The binder covered a largely hydrophobic patch of strands and loops on the chemotaxis protein CheW from Oleiphilus messinensis. A helix of this 79-residue minibinder lay across the patch, and a long loop ran beside it. All structures and binding effects described here were computed, and none was measured in a laboratory.

Target sequence: MTETLDLISSLFLPIAGKNLLLPNVSIAEVIDYQIPNKQEQAADWYLGSVSWRGQQLPVMSYELANQDATKDRGENPRIIVINTIGPHNSQLPFFAIVTQNIPRLVKVDENSITEDVDEPQGPIEKMRVTIHGETASIPNLELMESMLFQELQQHQSY

Starting binder: QRFTRREVFRFLRRLFHRNVRRALRNFDGPEAPTLEEFNNMPVPTSGEPLPPYSIPKESPPIPPSAEALIRRIDELDAE

Predicted starting complex, target first:
Amino acid sequence: MTETLDLISSLFLPIAGKNLLLPNVSIAEVIDYQIPNKQEQAADWYLGSVSWRGQQLPVMSYELANQDATKDRGENPRIIVINTIGPHNSQLPFFAIVTQNIPRLVKVDENSITEDVDEPQGPIEKMRVTIHGETASIPNLELMESMLFQELQQHQSY
Amino acid sequence: QRFTRREVFRFLRRLFHRNVRRALRNFDGPEAPTLEEFNNMPVPTSGEPLPPYSIPKESPPIPPSAEALIRRIDELDAE
């Protein structure tokens, strides 16, 4: 029996100066922060790769990719491994971002979420929202995937 | 343009559905999880085994329960 969900289990992902909001199913794992292995010639938002479960996991700075003004490091950074959902899934099944504090669980229903129209969206935001009195951004996961795929293609031999 | 509360929630639910659809295409167990079961799964934090459906697989057989859920998700998204 399959019914329409009226409540979506989600994570608040604290980044510099704001939160991201994603359904739990978008996230493969929350892991401890590791310093990515950066390549000199890559875009500034591509922080490099980390070793994760026997593979190299590309790590993006959301704040740099979104051209955010605030980039301050938090007290308890984490790496958030994200399942890709776009056309590059077979070649890029995962990528990661860095949060500046520990992610928080939140349950979202129709009555708890509204669109936030008070601030302009950055280039990789899909929708800004207010939930339980806090602002967050739902990221454009397909665009982030495509940006990373293109960056990795430019800096790797076949 | 401004969206209603309902439209904002539906956007988040469609993102949830997209993730589930991708997971179901990788699923090779005997019985697919329900939407409620996907929604209640904890996010791994400690090197726990990943769900088998998180890892892309070459053309796996898709069990009837996963096919049925994909069709149901397509119906829900069309509403």

Each mutant was made from the baseline, the best design up to that point. Substitutions always refer to the binder.

The first mutant was V8M+P49E. V8, in the first helix, rested against target I113, T114, E115 and M127, while loop residue P49 grazed target R53. Versus the baseline, it was predicted to bind far worse. The binder shifted, methionine lost target T114, and glutamate found no steady partner. The longer methionine may have displaced the helix, though its effect was not isolated.

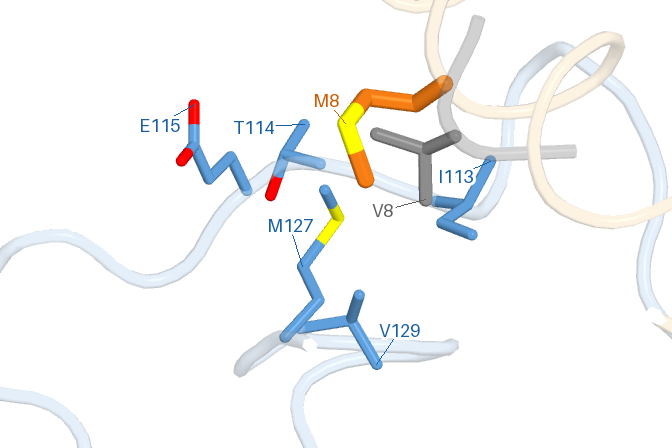
V8M beside target I113, T114, E115 and M127, with the old side chain gray, the new one orange and target residues blue. In every panel, a dashed line is a polar contact in that particular model; the discussion ignores those that don't recur across predictions.

R2M+L12V altered a loop contact with target V117 and a helix leucine nestled among target I8, L21, P23 and V108. As a result, predicted affinity decreased. Methionine kept its contact, but in a shifted pose valine reached only target I8 and I138. It was probably too short to fill this hydrophobic pocket.

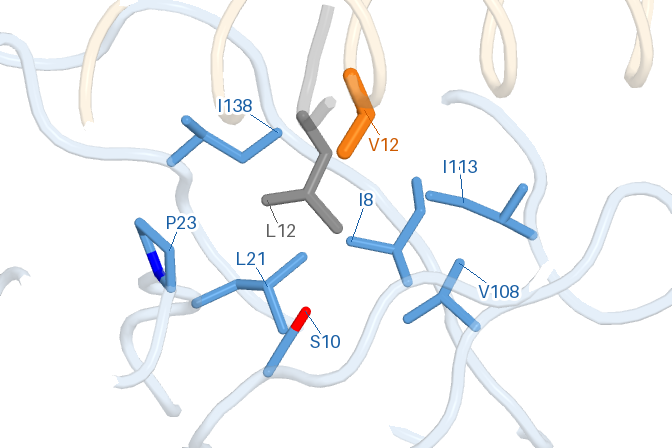
L12V among target I8, L21, P23, V108 and I138.

R5E+F16L changed two helix residues. R5 met target T114 and hydrogen-bonded to the target's N111 backbone, and F16 covered target L5, I8, P23 and V25. The computed affinity came out about even with the baseline. Glutamate lost the hydrogen bond and leucine lost target I8, suggesting that neither contact was essential.

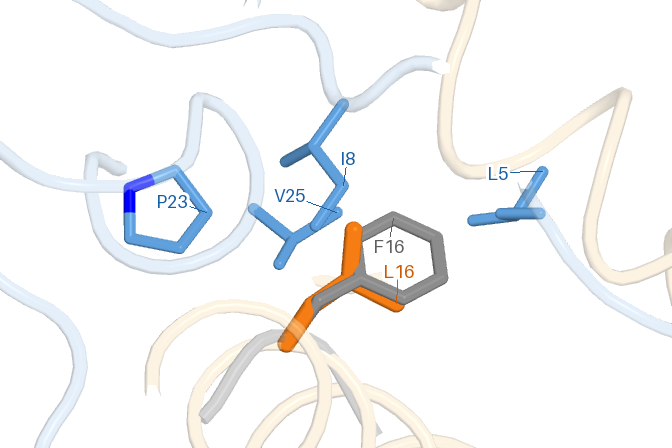
F16L against target L5, I8, P23 and V25.

F16Y+P49L revisited that phenylalanine and the proline near target R53. The modelled effect on binding was neutral. Tyrosine kept the ring's contacts, so the site apparently had room for a hydroxyl, and leucine remained peripheral.

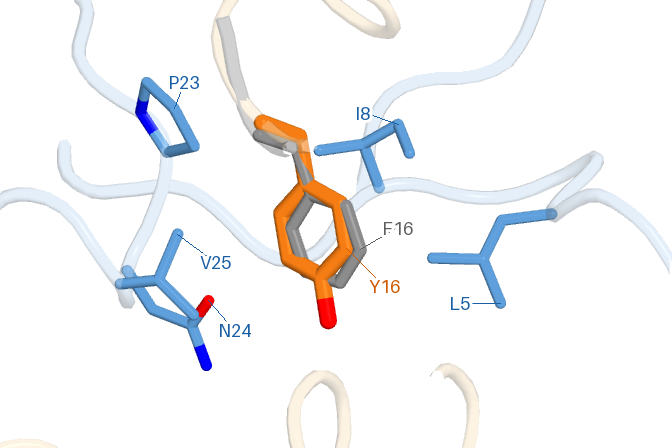
F16Y against target L5, I8, P23 and V25.

V8L+V43F+G47D combined the valine beside target I113 with two loop positions. V43 touched target N24, I27 and E29, and the G47 backbone bonded to target E29. Against the baseline, the prediction was a likely tie. Leucine preserved valine's contacts, phenylalanine moved to target L11, and aspartate had no steady partner. The loop seemed able to rearrange at little net cost.

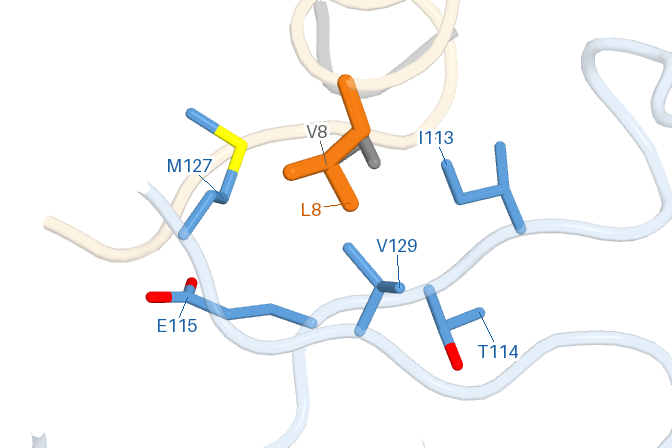
V8L beside target I113, T114, E115 and M127.

R72Y+L76Y lay in the third helix, where R72 brushed target T2 and T4, and L76 brushed the latter. This mutant was predicted to bind about as well as the baseline. Y72 bonded to the backbone of target E3 and T4, and Y76 leaned on target T4. Contacts with this possibly flexible terminus seemed worth little.

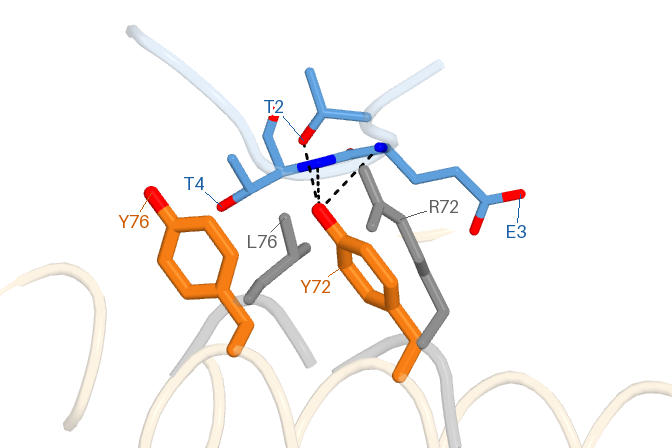
R72Y and L76Y near target T2, E3 and T4.

V8L+N39G+E48G again replaced the valine beside target I113. N39, in the second helix, touched target L5 and bonded to target L7 and S9, while the backbone of loop residue E48 bonded to target R53. With these substitutions, predicted affinity held. Leucine again kept valine's contacts. The glycines retained the backbone bonds to target S9 and R53, which need no side chain and perhaps sufficed.

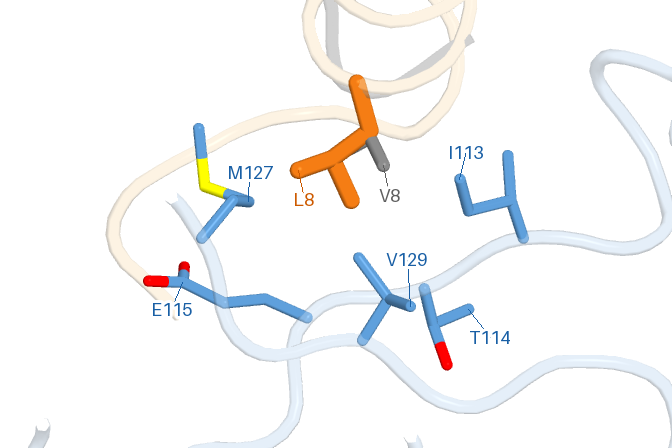
V8L with target I113, T114, E115 and M127.

L12F+P44N changed the pocket leucine and a loop proline that touched target A28 and E29 and paired with the target's V30 backbone. Its predicted affinity came out ahead, and it became the baseline. Phenylalanine added target S10, L22 and I138 to leucine's contacts, while asparagine lost target A28 but kept the pairing. Fuller packing or a less constrained loop could have explained the gain.

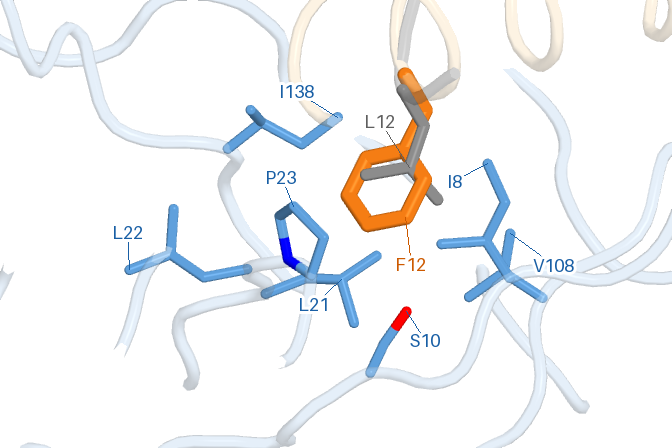
L12F among target I8, S10, L21, L22, P23, V108 and I138.

V43E+R72N replaced a valine now touching target L11, N24 and I27, and an arginine without a steady partner. The computed effect on binding was negative. Asparagine reached target T2 and E3, but glutamate made no lasting contact, and the loop lost its bonds to target E29 and V30. A charge probably suited this partly hydrophobic site poorly.

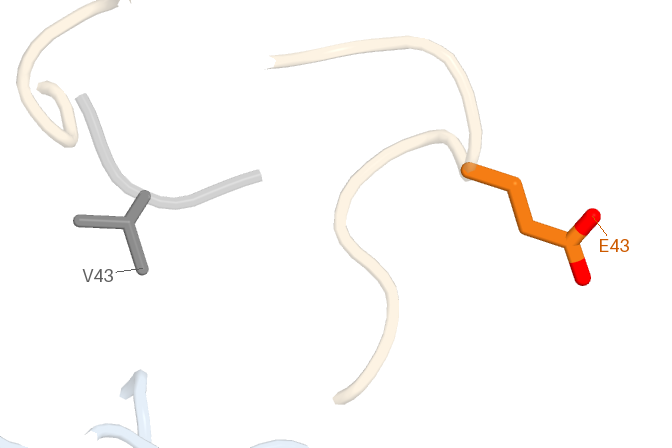
V43E, with the old binder laid onto the new pose and no target residue close enough to be drawn.

R22V+L35F+L76R made one change in each helix. R22 lay against target I85 and N89, L35 touched target L5, and L76 skimmed target T4. In the model, it roughly tied with the baseline. Valine kept arginine's partners, phenylalanine added target E3, and R76 had no steady contact. The charge at position 22 appeared dispensable.

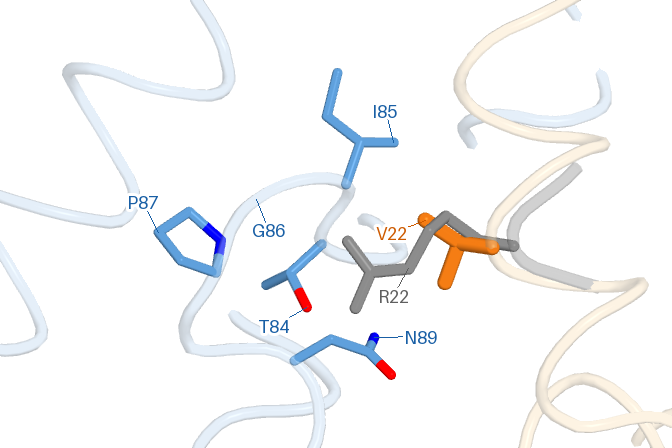
R22V near target I85 and N89.

R5S+N19F+R22F fell within the first helix. R5 touched target T114, N19 touched target V25 and I85 and bonded to target S26, and R22 met target I85 and N89. Predicted binding equalled that of the baseline. Serine bonded to the target's I113 backbone, and F22 kept arginine's partners. F19 gave up its hydrogen bond but reached target N83 and L141, possibly an even trade.

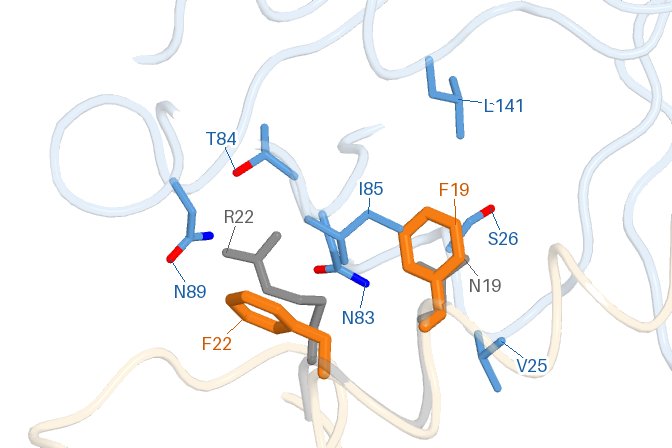
N19F and R22F near target V25, S26, N83, I85, N89 and L141.

Q1W+F12I changed the terminal glutamine, loosely near target T114, E115 and V117, and the pocket phenylalanine. As a result, predicted affinity fell sharply. Tryptophan stayed peripheral, the binder shifted, and isoleucine touched only target I113 and I138. Like valine, isoleucine branches next to the backbone, a shape that may have fitted the pocket badly.

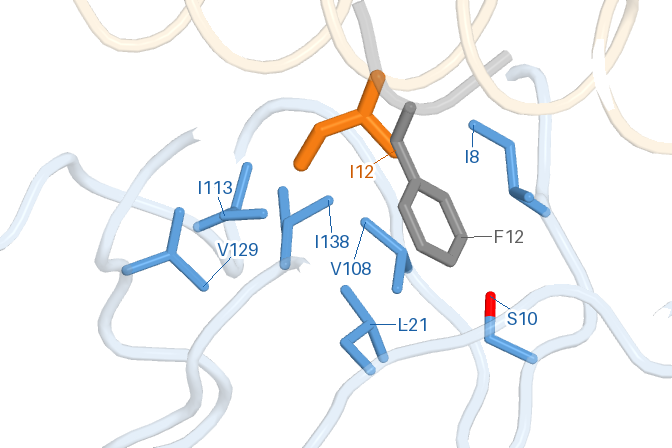
F12I among target I8, L21, V108, I113 and I138.

R13Y+L35V+F38I involved the first two helices. R13 touched target T4 and I8 and bonded to the target's L5 backbone, L35 met that same leucine, and F38 grazed target V25. The computed affinity came out behind the baseline. Valine and isoleucine kept their predecessors' partners. Tyrosine lay against target L5 and I8 without the hydrogen bond, whose loss may have contributed.

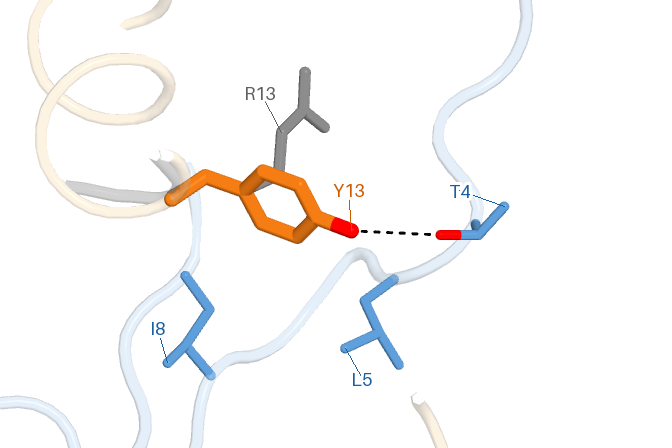
R13Y beside target T4, L5 and I8.

F12L+V43I+P61E changed the pocket ring, the valine against target L11, N24 and I27, and a loop proline with no steady contact. The predicted effect on binding was positive, and this mutant became the baseline. Leucine resumed its original, narrower contacts, isoleucine kept valine's partners, and glutamate stayed free. The contacts did not explain the gain, but the pocket evidently did not require a ring.

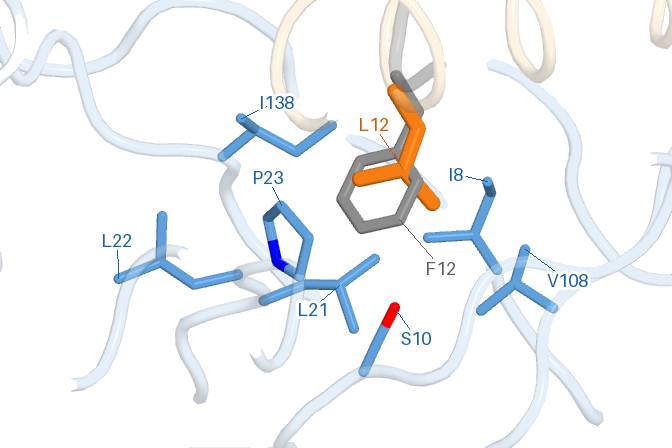
F12L among target I8, S10, L21, L22, P23, V108 and I138.

N19F+R22F+M41Y replaced the asparagine bonded to target S26, an arginine now bonded to the target's T84 backbone, and a loop methionine grazing target N24. Against the baseline, it was predicted to lose on binding. Both bonds disappeared, tyrosine stayed marginal, and binder L12 lost target L21 and P23. The same phenylalanines had been tolerated earlier, so M41Y or the changed background may have mattered.

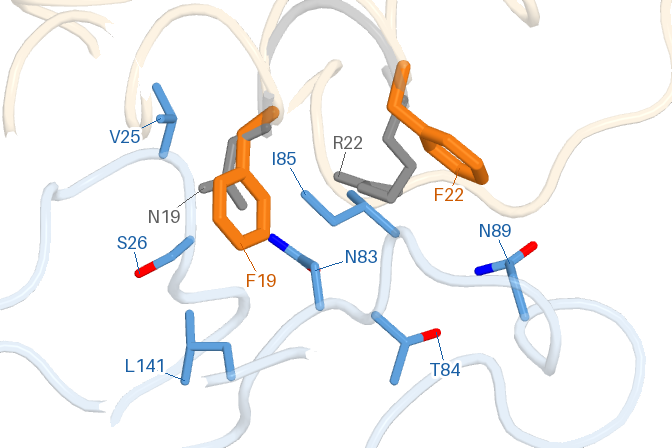
N19F and R22F beside target V25, S26, T84, I85 and N89.

R5Y+F16A+R22Y altered the first helix, where R5 touched target E110 and T114, F16 covered target L5, I8, P23 and V25, and R22 lay along target N83, I85 and N89. It was predicted to bind worse than the baseline. Y5 met target N111 and T114, and Y22 bonded to the backbone of target I85 and G86. Alanine kept only target P23. Since leucine and tyrosine had been tolerated there, lost bulk was the likeliest cause.

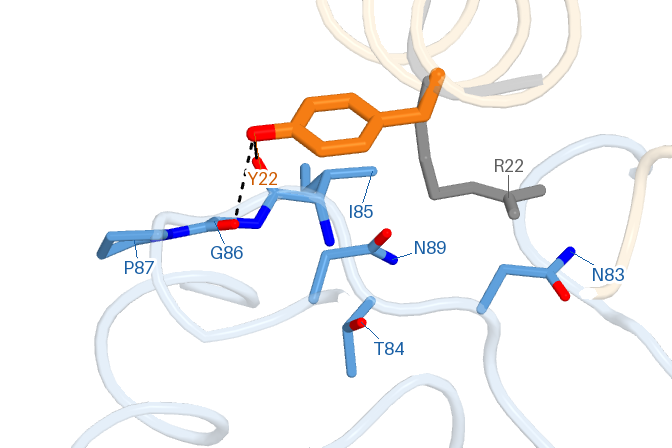
R22Y near target N83, T84, I85, G86 and N89.

F9Y+N44D changed a helix ring lying among target D6, I8, V108, D109 and E110, and the loop asparagine beside target E29. As a result, modelled affinity decreased. Tyrosine bonded to the target's L5 backbone, while binder R13 lost its bond there. Aspartate kept the backbone pairing but sat close to target E29. Either competition for a bond or repulsion between the acids could have been responsible.

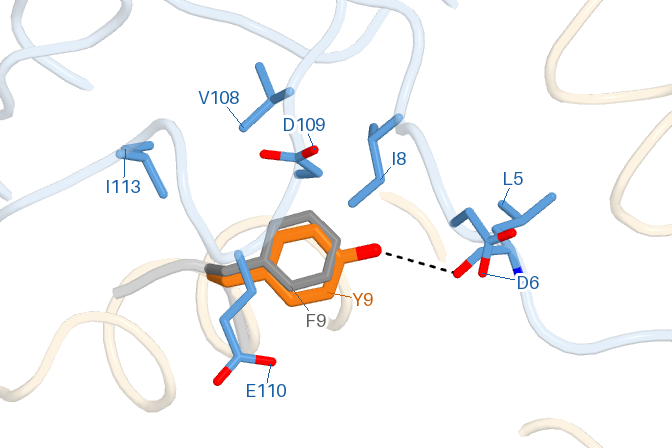
F9Y among target L5, D6, I8, V108, D109 and E110.

F9N+S54Q replaced the same ring and a loop serine touching target F94. The predicted affinity came out far behind the baseline. The binder shifted, glutamine found no steady partner, and asparagine kept only target D109 and E110. Losing the hydrophobic contact with target I8 and V108 probably unseated the helix.

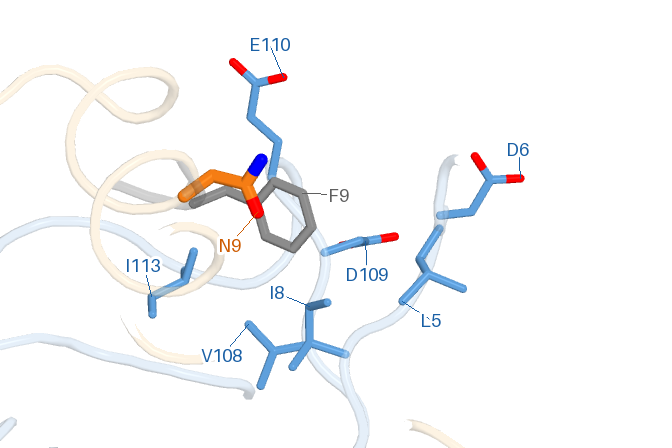
F9N among target D6, I8, V108, D109 and E110.

The best design carried V43I+P44N+P61E relative to the start, with leucine restored at position 12. It had a confidently modelled interface and was predicted to bind better than the starting binder.

Final binder: QRFTRREVFRFLRRLFHRNVRRALRNFDGPEAPTLEEFNNMPINTSGEPLPPYSIPKESPEIPPSAEALIRRIDELDAE

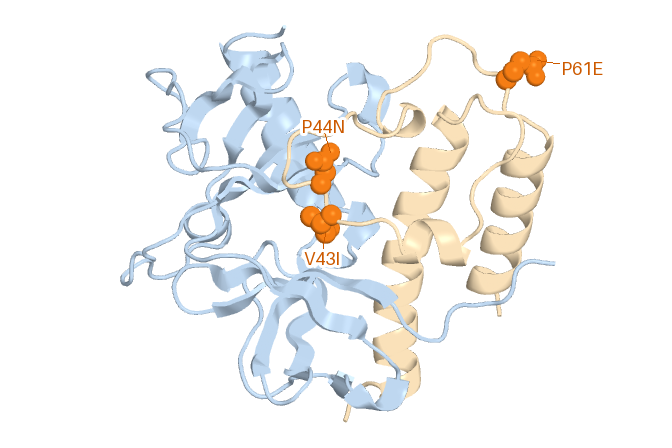
The final complex, with the target pale blue, the binder pale orange and side chains that differ from the start as orange spheres.

The predictions favored a hydrophobic face on the binder's first helix: valine or leucine at 8 against target I113 and M127, phenylalanine at 9 over target I8 and V108, leucine or phenylalanine at 12 beside target L21 and P23, and a large residue at 16 over target V25. They also favored keeping binder R13 bonded to the target's L5 backbone, a nonpolar residue at 43, and the backbone of position 44 paired with target V30. Binder positions 5, 22, 72 and 76 were more permissive. Although no substitution was tested alone, the predictions argued against methionine at 8, polar replacements at 9, valine or isoleucine at 12, alanine at 16, and acids at 43 or 44 near target E29.